# Design review: a minibinder for a Malassezia COQ10 protein

The target was the coenzyme Q-binding protein COQ10, a START domain-containing protein from Malassezia.

Target sequence: MTSYSAEELYDIVSDVDSYNQFVPYCTGSRVLGPSKSSEARRNDQGASKIVDAELTIGFSALRESYVSEVSMRPNEWVLAKAKPSPLFQELRTAWRFRPLPASPSASFPRTEVNFTLSFAFSNPLYATIAGQVFEKLSGSMIDAFRTRSESVYGRRR

Starting binder, 67 residues: MSIEEITMLIVAIFRMLAGTAIAIIRKSNGRLRLKYAEFTMEQEPDTLRGRLEMKFVAPEEDEEEEE

The binder's long helix lay against a largely hydrophobic site that included target W95, F134, M141 and F145. Two binder strands followed, the second pairing through its backbone with the target strand from V113 to F121.

All structures and binding effects described here came from computational prediction, with no laboratory measurement. Each mutant was built on the best design so far, the incumbent, and compared with it. Replacements always refer to the binder.

## The helix and the paired strand

The first mutant combined G19Q, A21P and D62H, and its predicted effect was positive. In the helix, Q19 rested on target P24, which glycine had only grazed. Proline usually strains a helix, but P21 kept alanine's contacts with target W95 and F115. Position 62 had no steady partner before or after. Fuller packing may have helped, though no replacement was tested alone. All three entered the incumbent.

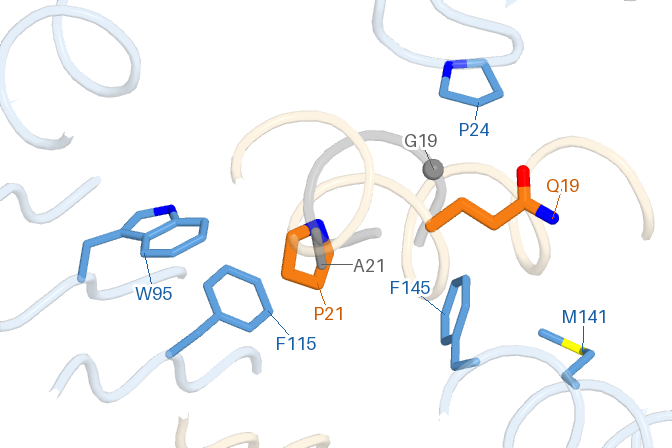
A21P and G19Q with target P24, W95 and F115; in close-ups, old side chains are gray, new ones orange and target residues blue. Dashes in these pictures mark polar contacts in a single prediction; the text counts only contacts that most of the models share.

R31V, R51W and L52Q together had a strongly negative predicted effect. Loop residue 31 lost its contact with target Y4, while W51, in the second strand, settled against target S118. Q52 kept the backbone hydrogen bond to target L117 but traded packing on target F115 for F145. A polar amide in these oily surroundings was a plausible cost, inseparable here from the other changes.

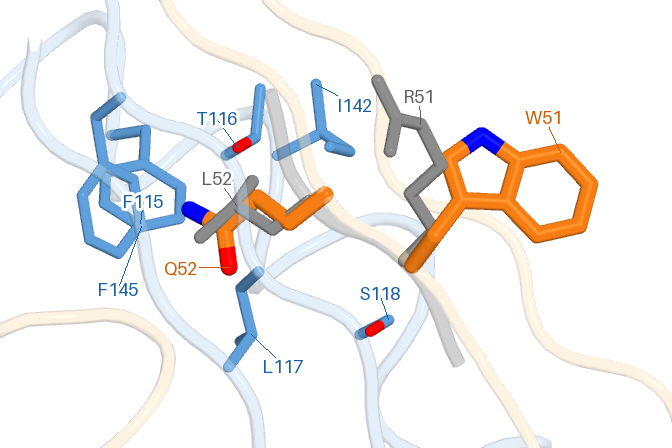
L52Q and R51W with target F115, L117, S118 and F145.

The predicted effect of A18W, K27L and F56N was also strongly negative. In the helix, bulky W18 touched target F134 and M141 where alanine had touched M141 and F145, and L27 lost lysine's packing on target I12 and F22. In the strand, N56 still hydrogen-bonded to the backbone of target V113 but no longer packed against it. Crowding, lost hydrophobic contact or both could have been responsible.

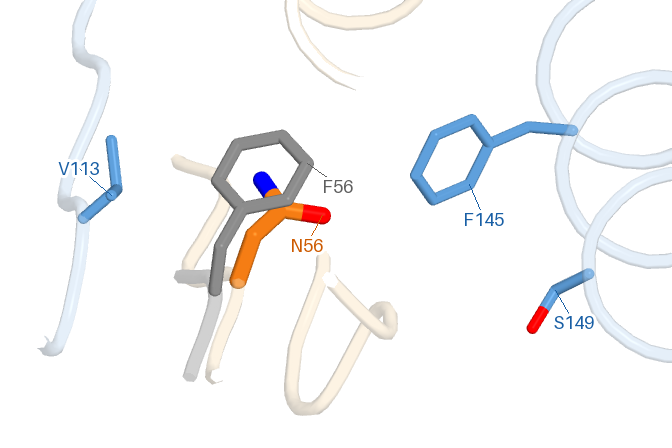
F56N with target V113, F145 and S149.

M54I, alone in the second strand, gave a positive predicted effect and was carried forward. Isoleucine kept the backbone bond to target F115 and the packing on F145, but gave up packing on F115. The binder shifted, bringing its I10, F14 and R15 against target F134, L117 and L137, respectively, while other helix contacts lapsed. Beta-branched side chains suit strands, which may explain the gain.

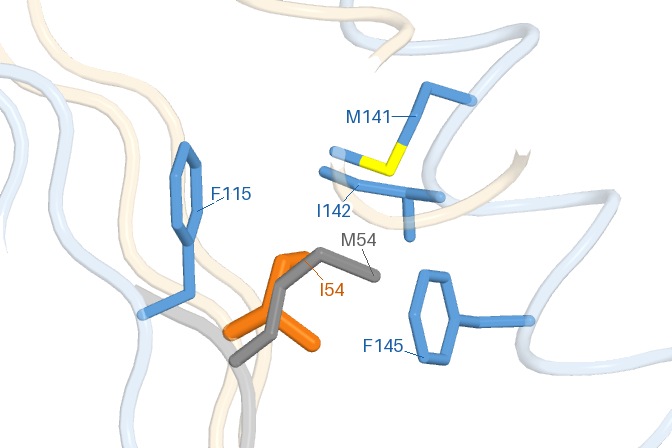
M54I with target F115, M141, I142 and F145.

## The ends of the chain and the rim

For I10A, N29G and E61D, the predicted effect was essentially neutral. Helix residue 10 left target F121 and F134 for F88, and loop residue 29 lost its faint contacts. In the tail, D61 kept glutamate's contacts with target A106 and S107 and added hydrogen bonds to S105 and S107. Gains and losses may have cancelled, and the incumbent stayed.

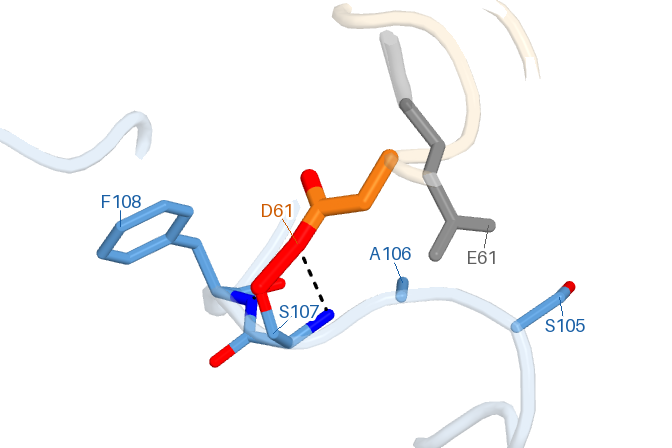
E61D with target S105, A106 and S107.

The predicted effect of M1R was negative. The N-terminal methionine had only brushed target E64, whereas arginine formed a salt bridge with it. Farther away, binder I25 lost target R148. Exposed salt bridges often contribute little, but the contacts did not clearly explain the decline.

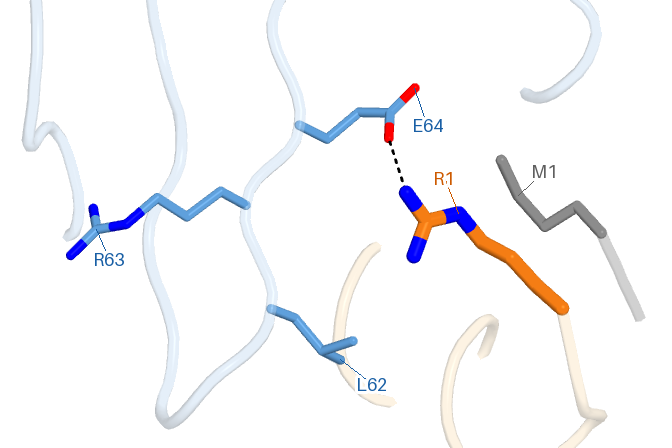
M1R with target L62, R63 and E64.

V57N produced a large negative predicted effect. Near the end of the second strand, valine had packed on target L100 and R110; asparagine made only glancing contacts with L100, T111 and E112. Binder I22 and I25 also lost contacts. A short polar side chain probably offered too little hydrocarbon to cover the target leucine.

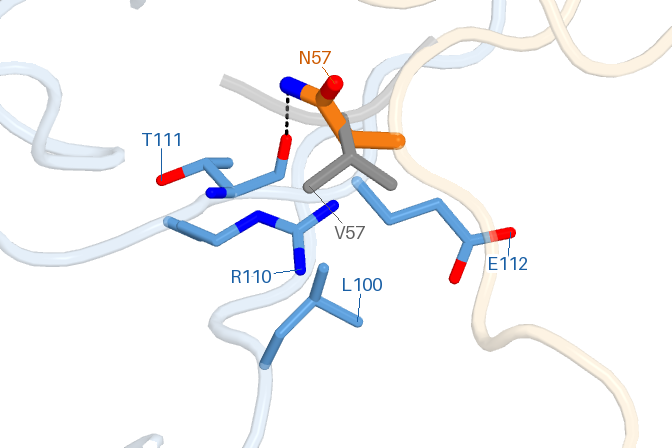
V57N with target L100, R110, T111 and E112.

E66D made no appreciable predicted difference and was not kept. Neither acid had a steady target contact at this tail position, so shortening the side chain presumably mattered little.

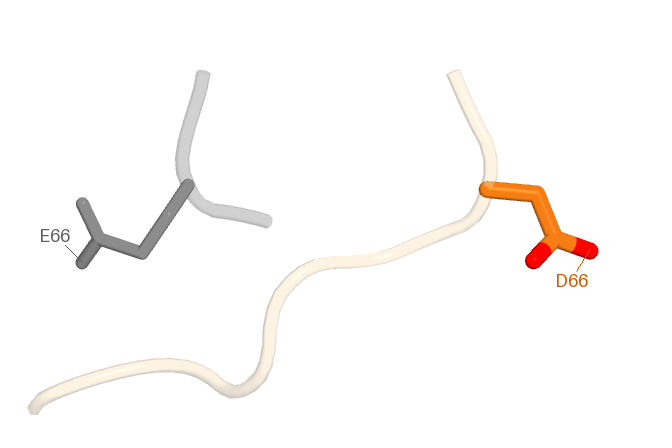
E66D, with the old binder laid onto the new pose and no target residue close enough to draw.

## The hydrophobic core

With L9I, I10V and F39Y, the predicted effect was negative. In the helix, I9 kept leucine's partners, target L62 and E64, while V10 held target F121 but exchanged F134 for L87 and Y126. In the first strand, Y39 lost target F119 and gained I142. Its added hydroxyl may have fitted poorly, though the helix changes could equally have contributed.

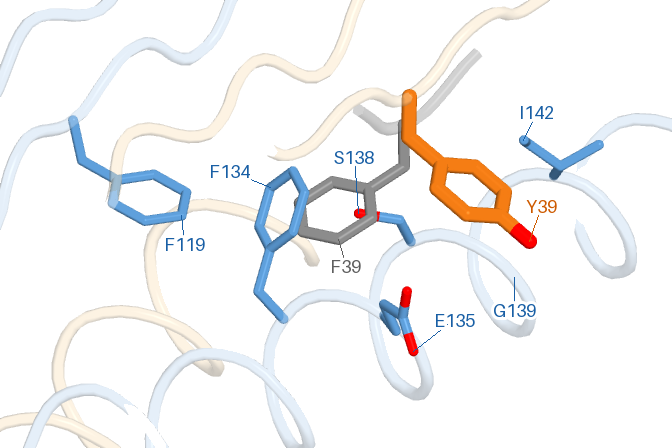
F39Y with target F119, F134, E135, S138 and I142.

L52K had a strongly negative predicted effect on its own. The backbone bond to target L117 survived, but the side chain moved from target I142 to F145. The binder shifted, and its F14 lost target L117 and L137. Together with the earlier mutant containing L52Q, this suggested that the pocket accommodated polar or charged groups poorly, even with strand pairing intact.

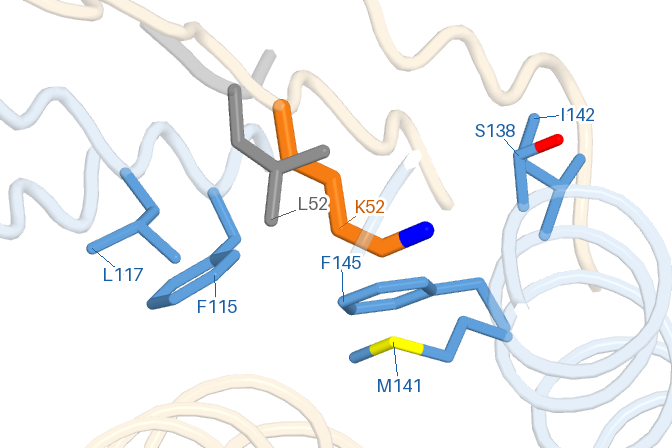
L52K with target L117, M141, I142 and F145.

Combining L34V, T47Q and L48V gave a negative predicted effect. In the first strand, V34 kept target F145 but lost R146 and a backbone hydrogen bond to S149. In the second, Q47 only skimmed target Q89, where threonine had packed. V48 stayed paired with target F121 but touched A127 instead of A130 and F134. The shorter valines may have underfilled their sites.

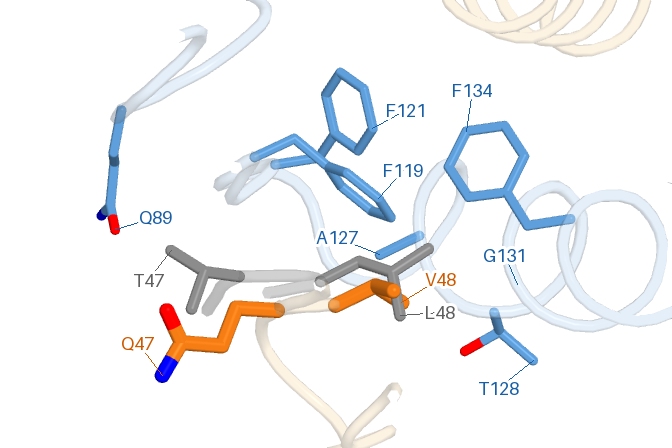
L48V and T47Q with target Q89, F121, A127 and F134.

Three helix replacements, I3M, M16W and R26Q, were likewise negative in their predicted effect. M3 kept target L125 and swapped Y126 for I129. W16 exchanged target C26 and L55 for Y25, F88 and L91, and Q26 gained a hydrogen bond to target R148, which arginine had barely reached. The binder shifted, and its I10 and I13 lost target F134 and I57, respectively. The large indole may have displaced the helix.

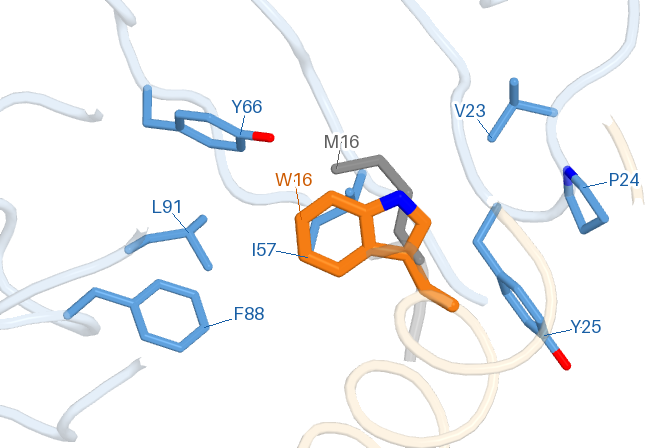
M16W with target Y25, I57, Y66, F88 and L91.

## The connecting loop and the strands

The next mutant carried G30M, K35L and E66D, with a positive predicted effect. In the loop after the helix, glycine had made a backbone hydrogen bond to target Y4; methionine made one to R148 instead and packed on target S5 and L9. In the first strand, L35 replaced a salt bridge to target E112 with packing. D66 again had no steady contact and had been neutral alone, so the benefit probably came from position 30, position 35 or both. All three joined the incumbent.

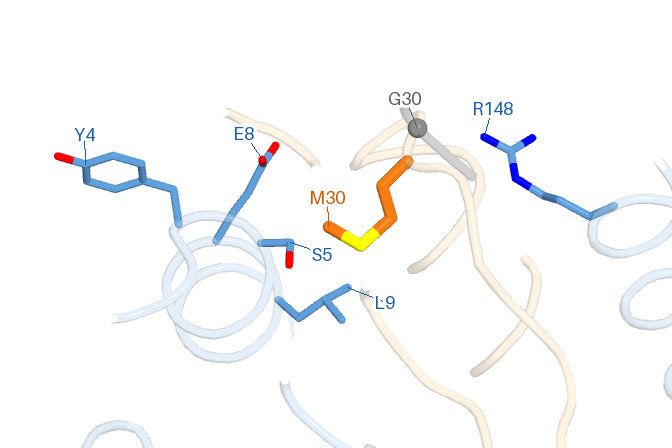
G30M with target Y4, S5, L9 and R148.

I6A, F39L and F56L had little net predicted effect and were not adopted. In the helix, A6 nearly lost contact with target L87. L39 preserved phenylalanine's partners, target F119, F134, E135 and S138. L56 kept target F145 and the V113 backbone bond, but lost packing on L9, W95 and V113. Both strand positions therefore seemed to tolerate a smaller hydrophobic side chain in this combination.

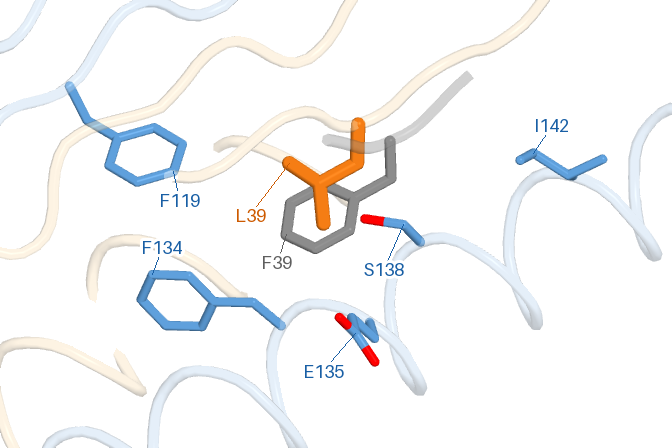
F39L with target F119, F134, E135 and S138.

The predicted effect of M30I was negligible, so methionine remained. Isoleucine lost target S5 but retained the packing on L9 and the backbone bond to R148, suggesting that either hydrophobic residue could serve this loop.

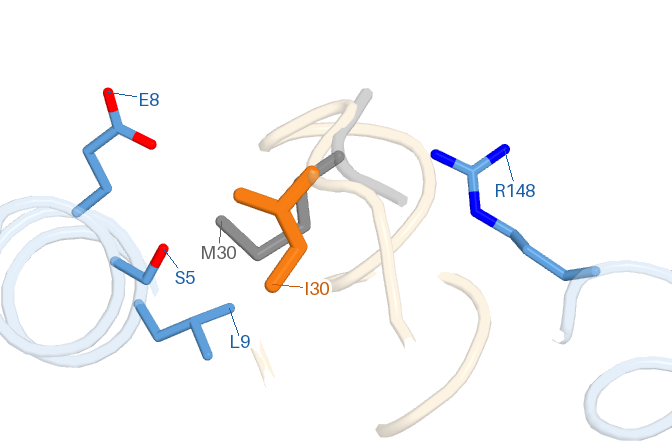
M30I with target S5, L9 and R148.

V57K was also neutral in its predicted effect and left the incumbent in place. Lysine still packed on target L100, although it brought a like charge near target R110. Unlike asparagine, it has a long hydrocarbon stem, which may have substituted for valine.

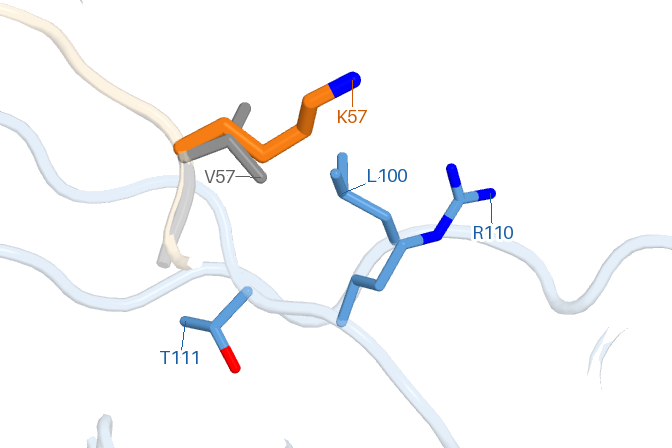
V57K with target L100, R110 and T111.

## What the site favored

The best design carried G19Q, A21P, G30M, K35L, M54I, D62H and E66D. Its modelled interface was confident, and its predicted binding was far better than that of the start.

Final sequence: MSIEEITMLIVAIFRMLAQTPIAIIRKSNMRLRLLYAEFTMEQEPDTLRGRLEIKFVAPEEHEEEDE

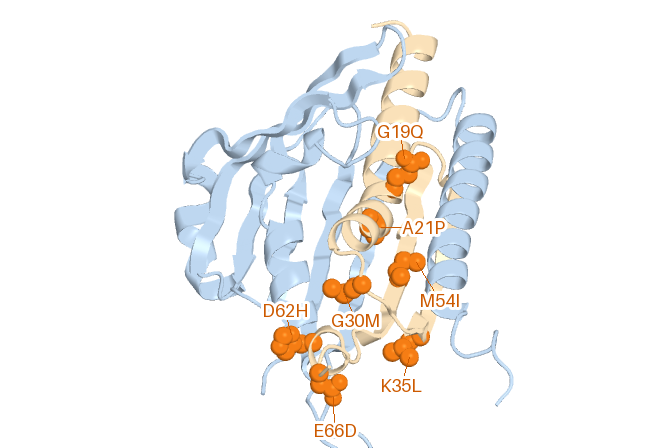
The whole final complex, with the target pale blue, the binder pale orange and side chains that differ from the start as orange spheres.

The predictions favored a hydrophobic helix face, with binder F14, M16, L17, P21 and I24 covering the site from target L117 and F134 across to W95 and F22. Beside it, binder positions 48, 50, 52, 54, 56 and 58 paired with the target backbone from F121 to T111.

That pairing appeared to need suitable side chains as well. The predictions favored leucine at binder 52 and isoleucine at 54, against target M141, I142 and F145, and a side chain at 57 with enough hydrocarbon to cover target L100. Phenylalanine or leucine served at binder 39 and 56, and methionine or isoleucine at 30, against target L9.

The clearest replacements to avoid were L52K and V57N. Less certain, because they came in combination, were glutamine at binder 52, asparagine at 56, tryptophan at 16 or 18, tyrosine at 39 and valine at 34 or 48. Added salt bridges or hydrogen bonds at the ends of the chain brought no predicted benefit in the mutants tried.